# Mutating a nanobody against a FeoA-like protein

The target is a bacterial ferrous iron transporter FeoA-like domain-containing protein.

Target sequence: MKKSNITAEKQLLLKKLSMANSGDEGRIVSVHGDNRFLSRITSMGLTIGSAINVIQNENKRPILVHARDTMIAINRKECEKILLEVMEK

Starting nanobody, numbered sequentially rather than by an antibody scheme: QVQLQESGGGLVQAGGSLRLSCAASGNIGSINVMGWYRQAPGKERELVAGIGVFGSTNYADSVKGRFTISRDNAKNTVYLQMNSLKPEDTAVYYCAVVNKPNTYFGEGADYWGQGTQVTVSS

Backbone model:
Amino acid sequence: MKKSNITAEKQLLLKKLSMANSGDEGRIVSVHGDNRFLSRITSMGLTIGSAINVIQNENKRPILVHARDTMIAINRKECEKILLEVMEK
Amino acid sequence: QVQLQESGGGLVQAGGSLRLSCAASGNIGSINVMGWYRQAPGKERELVAGIGVFGSTNYADSVKGRFTISRDNAKNTVYLQMNSLKPEDTAVYYCAVVNKPNTYFGEGADYWGQGTQVTVSS
């Protein structure tokens, strides 16, 4: 399927991490949650402005991301709380 | 209250250039996409370009290579540099902001400017 069938009107620049596709590159723009969640996400190096690569997003499995030389698996419920700005490659 | 103020429109000959600006006042939040739509007479409003706070961009295919979007986060201002203008670019250009999750920039916006006319003569 050619990329020409995907128009700019359909492209998300802001996505929840739970909705990101494999191969997406982005920066974290927000993380919402209680203090325990925020502390855990921060301890993994996932803070506002952090660059991440989405490695794998398959149904009913944790989402795999690469950040700062580390592979991180994040469950889907947590990924609903993380917002990305998807960056051009 | 969010207000979007466009400037920089006008009349230009084909092959010419214009630079549009749009300043946002009020609280648009730290998470947003700013950008531009346009509407030509008798046509539907269409996406031109969008830019996120970290500089991610998207462009309509019809303007790629000719238009460049940029922003100044300190001023909450978005710019559209329009080069190699064609008569087909004639339209009212609307500044737009999206600041809610899961909204496609391209399907609509949370805030709109009043529009600025761009007319490209042959």

All structures and outcomes here are computed predictions, not laboratory measurements.

## The binder's CDR2 and CDR3 loops

The first variant changes I to V at position 51 in CDR2 and Y to F at position 104 in CDR3, and predicted binding is essentially unchanged. V51 makes no lasting contact, and F104 only grazes target L12. The starting nanobody, which cannot be placed reliably on the target, remains the working design.

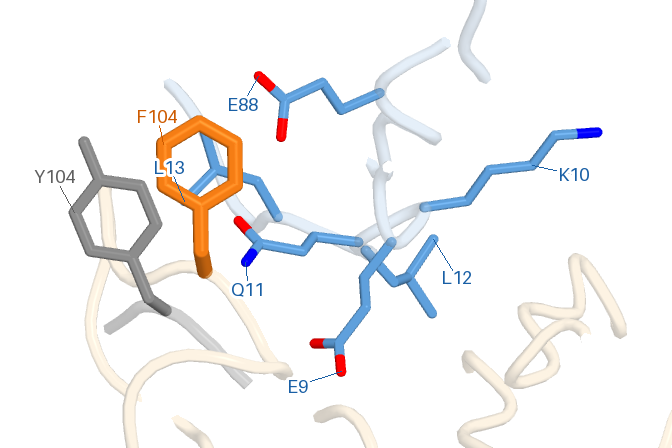
Y to F at position 104 near target E9, K10, Q11, L12, L13 and E88, with the old side chain gray, the new one orange and target residues blue. Throughout, dashed lines are the polar contacts of just the one model drawn; a bond that most other predictions lack is treated as absent in the text.

Changing S to I at position 56 in CDR2 is computed to be unfavorable. Neither version docks convincingly, so contacts cannot explain why. Serine stays.

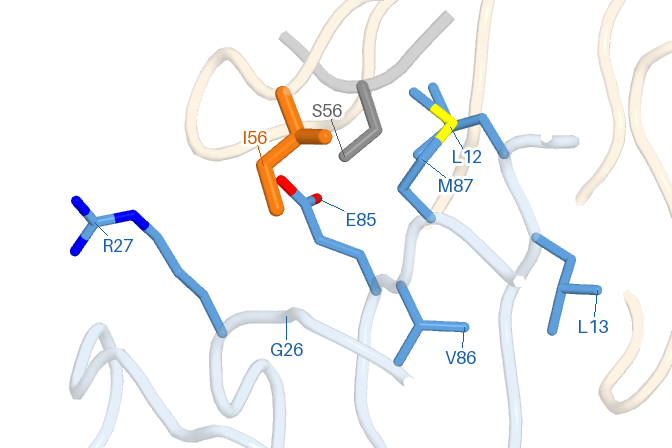
S to I at position 56, with target L12, R27, E85 and M87.

With F to T at position 105 in CDR3, predicted binding is greatly improved, and this becomes the working design. The binder now has a defined position, with backbone hydrogen bonds from CDR2 to target E85 and from CDR3 to target L14. T105 has no stable contact itself, so its effect may be indirect.

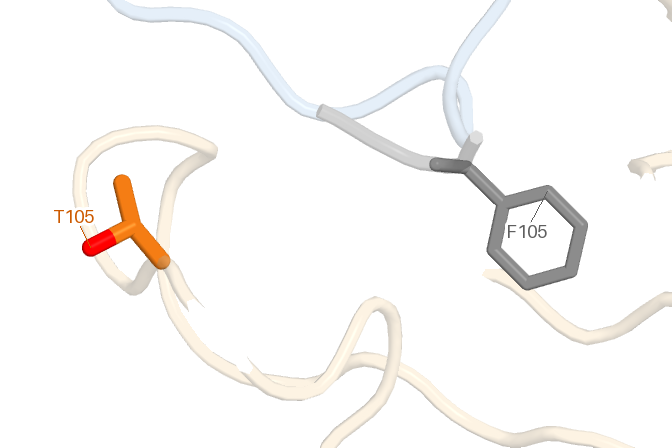
F to T at position 105, with the old binder overlaid on the new pose.

Combining G to T at position 52, G to S at position 55 and N to E at position 102 gives a far poorer predicted binder, which is dropped. It docks differently: T52 hydrogen-bonds to target E85, but position 55 loses its backbone bond there. Binder N102 had paired backbones with target L14 and rested against K15, whereas E102 engages target H32 and E80. Losing that strand pairing may contribute.

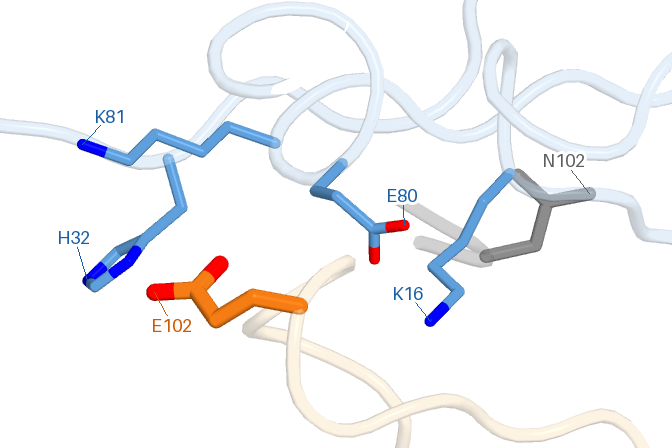
N to E at position 102, with target K16, H32, E80 and K81 and the old binder overlaid on the new pose.

## The target strands around L12 and E85

The next variant has F to A at position 54, Y to R at position 104 and T back to F at position 105. Together they are predicted to strengthen binding, and all enter the working design.

The small A54 keeps target R27 and E85 but gives up V29, I48 and G49. Where Y104 had no lasting partner, R104 lies along target Q11 and L13, hydrogen-bonds to Q11 and forms a salt bridge with the negatively charged E88. F105 rests against target L12 and pairs with its backbone. As the binder shifts, its V53 reaches target V29, while its framework residues Y37 and L47 lose their contacts. No single mutation can take the credit, though phenylalanine at 105 evidently fits in this setting.

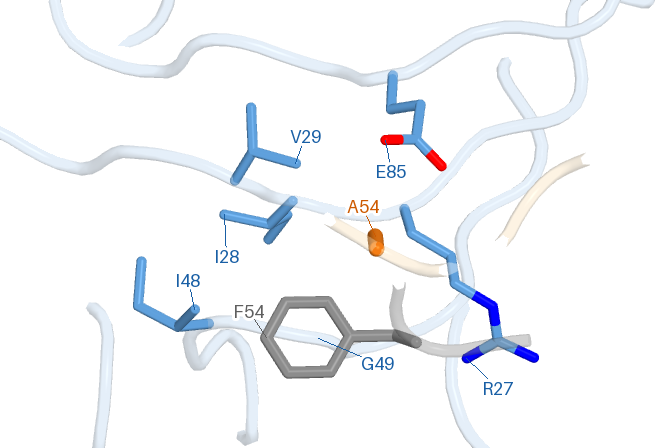
F to A at position 54, with target R27, V29, I48, G49 and E85.

Changing T to A at position 57, V to S at position 98 and F to M at position 105 sharply reduces predicted binding, so none is kept. T57 and V98 had only marginal contacts. M105 pairs with the backbone of target K10 instead of L12 and leans on M87, while binder I31, V33 and S56 lose packing. The flexible methionine may let the loop slip along the strand, although its role is not isolated.

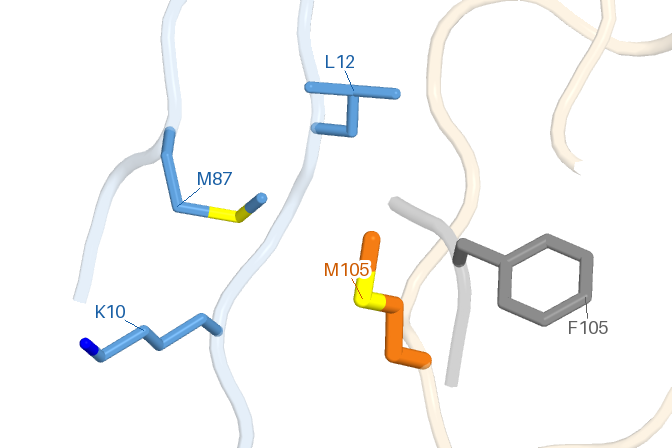
F to M at position 105, with target K10, L12 and M87.

S to A at position 56 leaves predicted binding about the same and is not adopted. Alanine loses the side-chain hydrogen bond to target E85 but retains the backbone bond and the packing against E85 and M87. The serine hydroxyl therefore seems dispensable.

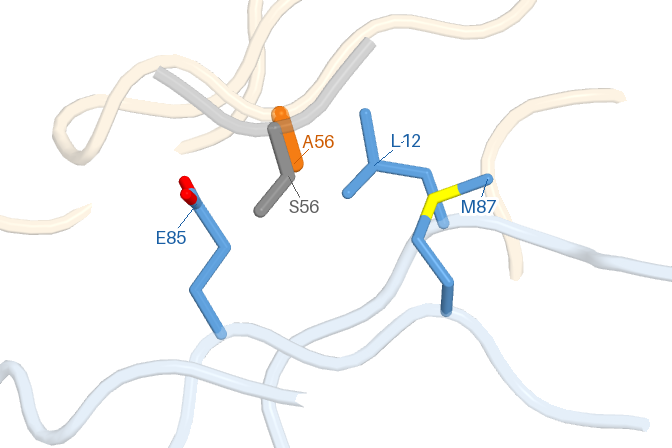
S to A at position 56, with target L12, E85 and M87.

After G to S at position 106, predicted binding is effectively unchanged. A backbone hydrogen bond to target S4 gives way to a hydrogen bond with Q11, apparently an even trade. Glycine stays.

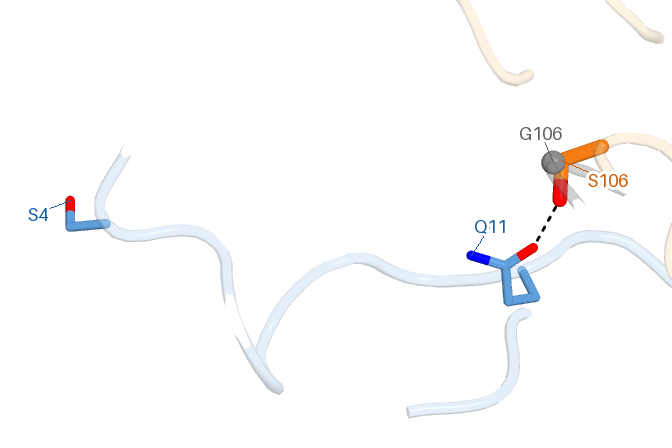
G to S at position 106, with target S4 and Q11.

A variant with V to I at position 33, V to T at position 53 and R to D at position 104 is computed to be unfavorable and is set aside. In CDR1, I33 adds contact with target L13, but the more polar T53 loses target V29. D104 keeps none of arginine's contacts, plausibly because it is short and carries the same charge as target E88.

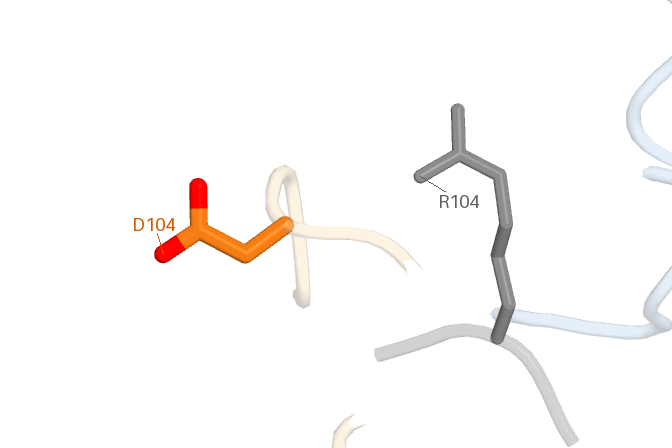
R to D at position 104, with the old binder overlaid on the new pose.

## The CDR2 turn and the CDR3 side chains

A to F at position 54, R to Y at position 104 and F to L at position 105 are together predicted to weaken binding greatly. No reliable docking remains to interpret, but the mutations replace the binder's partners for target R27, E88 and L12 all at once. The working design stands.

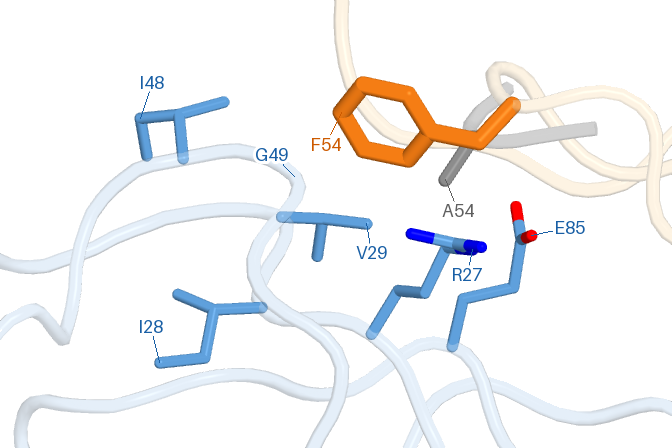
A to F at position 54, with target R27, V29, I48, G49 and E85.

Combining A to N at position 54, K to V at position 100 and F to M at position 105 yields a much poorer predicted binder, also discarded. Its placement is uncertain. Since K100 only brushed target L14, the loss of A54 or F105 is the likelier cause.

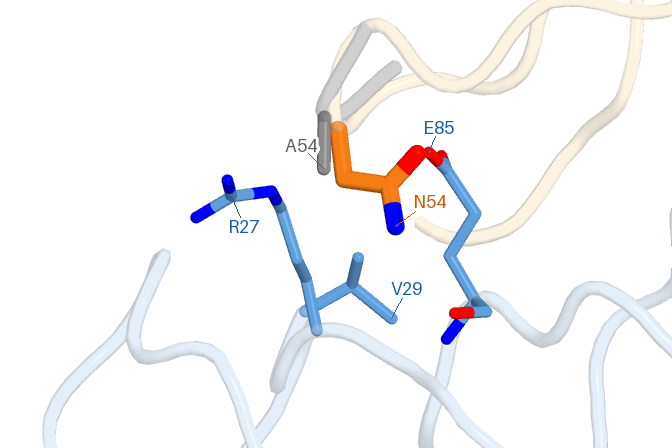
A to N at position 54, with target R27, V29 and E85 and the variant overlaid on the earlier pose.

G to Y at position 55 makes no real difference to predicted binding, and glycine is retained. Both residues hydrogen-bond to target E85 through their backbone, and the added ring finds no partner.

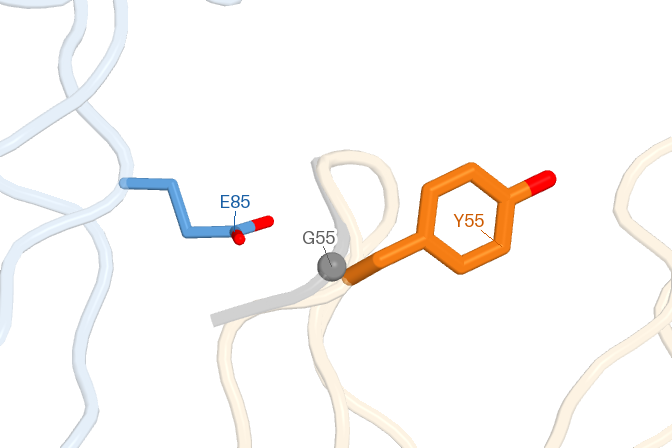
G to Y at position 55, with target E85.

Pairing G to I at position 52 with A to H at position 54 is computed to be highly unfavorable, and neither is kept. G52 sat just within reach of target L12 and E85, and A54 lay against R27 and E85. Larger side chains may crowd this turn, but without a dependable structure that remains a guess.

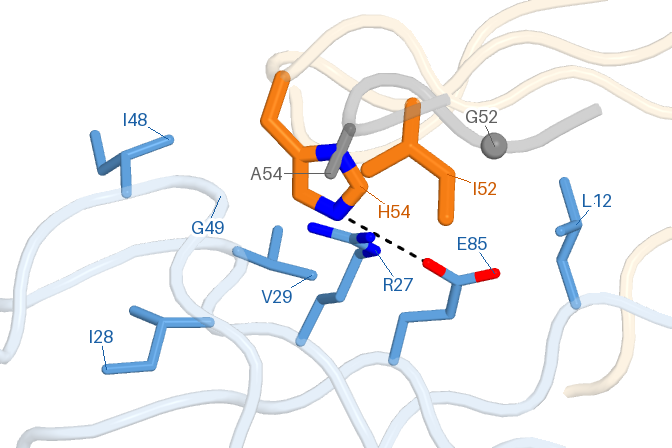
A to H at position 54 and G to I at position 52, with target L12, R27, V29 and E85.

With A to E at position 54 alone, predicted binding is reduced, so alanine stays. E54 touches target R27, V29 and G49 and keeps the backbone bond to E85, but no longer packs against that residue. Binder S56 also loses target M87, which binder N58 picks up. Extra bulk, or a negative charge near E85, may outweigh any attraction to R27.

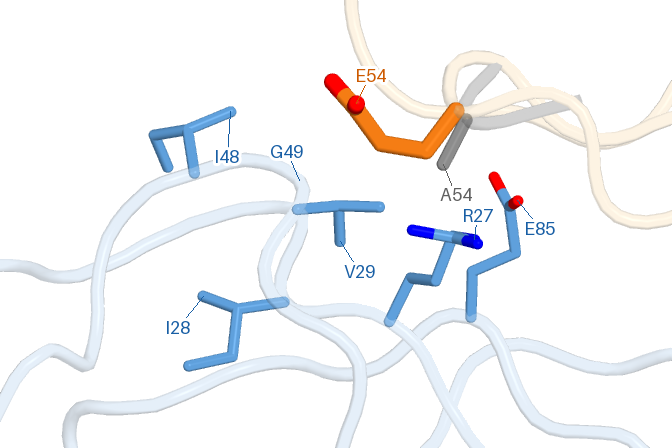
A to E at position 54, with target R27, V29, G49 and E85.

## The surface around target L12 and L13

V to I at position 33 together with S to I at position 56 gives a better predicted binder, the new working design. I33 adds target L13 to valine's contacts with L12 and L14. I56 gives up serine's side-chain hydrogen bond but keeps the backbone bond to target E85, and its packing extends beyond E85 and M87 to L12, G26 and R27. Binder N58 also gains target M87.

Fuller hydrophobic packing is a reasonable explanation, though the two contributions cannot be separated. Both mutations appeared earlier in poorer variants, so context seems to matter: I56 may help only once the loop is seated.

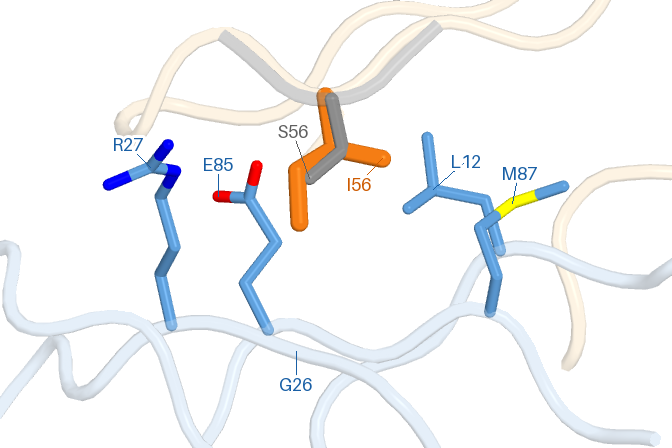
S to I at position 56, with target L12, G26, R27, E85 and M87.

T to L at position 103 leaves predicted binding much as it was and is not carried forward. Either side chain only skims target L12 and L13, and a new contact between binder E107 and target Q11 brings no evident gain.

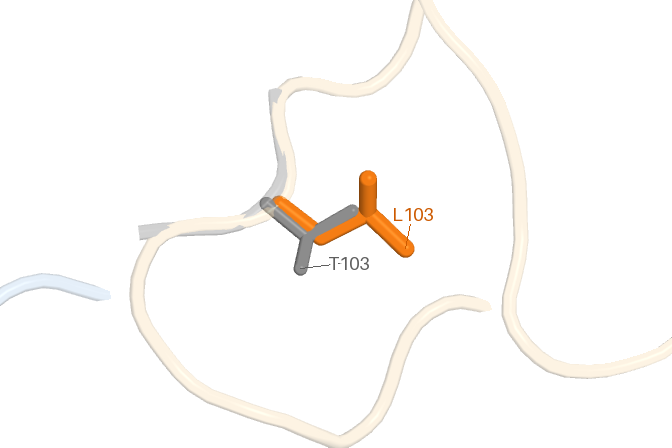
T to L at position 103.

## The whole interface

The best design carries V to I at position 33, F to A at position 54, S to I at position 56 and Y to R at position 104. It is a far better predicted binder than the start, with moderate confidence in its modelled interface.

Final sequence: QVQLQESGGGLVQAGGSLRLSCAASGNIGSINIMGWYRQAPGKERELVAGIGVAGITNYADSVKGRFTISRDNAKNTVYLQMNSLKPEDTAVYYCAVVNKPNTRFGEGADYWGQGTQVTVSS

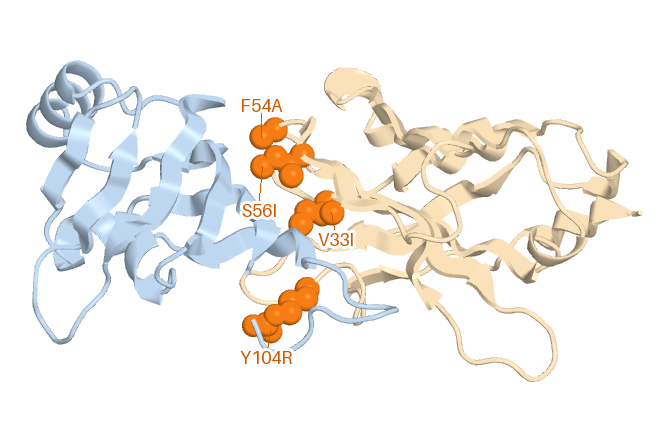
The final complex, with the target pale blue, the binder pale orange and side chains that differ from the start as orange spheres.

The predictions favor a binder that holds the target's strands through backbone hydrogen bonds: binder positions 53 to 56 with target E85, and binder N102 and F105 with target L14 and L12. Around these bonds they favor hydrophobic side chains, with binder I31, I33, V53, I56 and F105 covering target L12, L13, L14, V29 and M87. Position 54 does best with a small alanine, and position 104 with a long, positive arginine that reaches target E88.

The substitutions tried alone at binder positions 55, 103 and 106 offer little. The predictions argue against glutamate at 54. More tentatively, because these mutations came in combinations, they also disfavor bulk at 52 or 54, acidic residues at 102 or 104, and methionine or leucine in place of F105.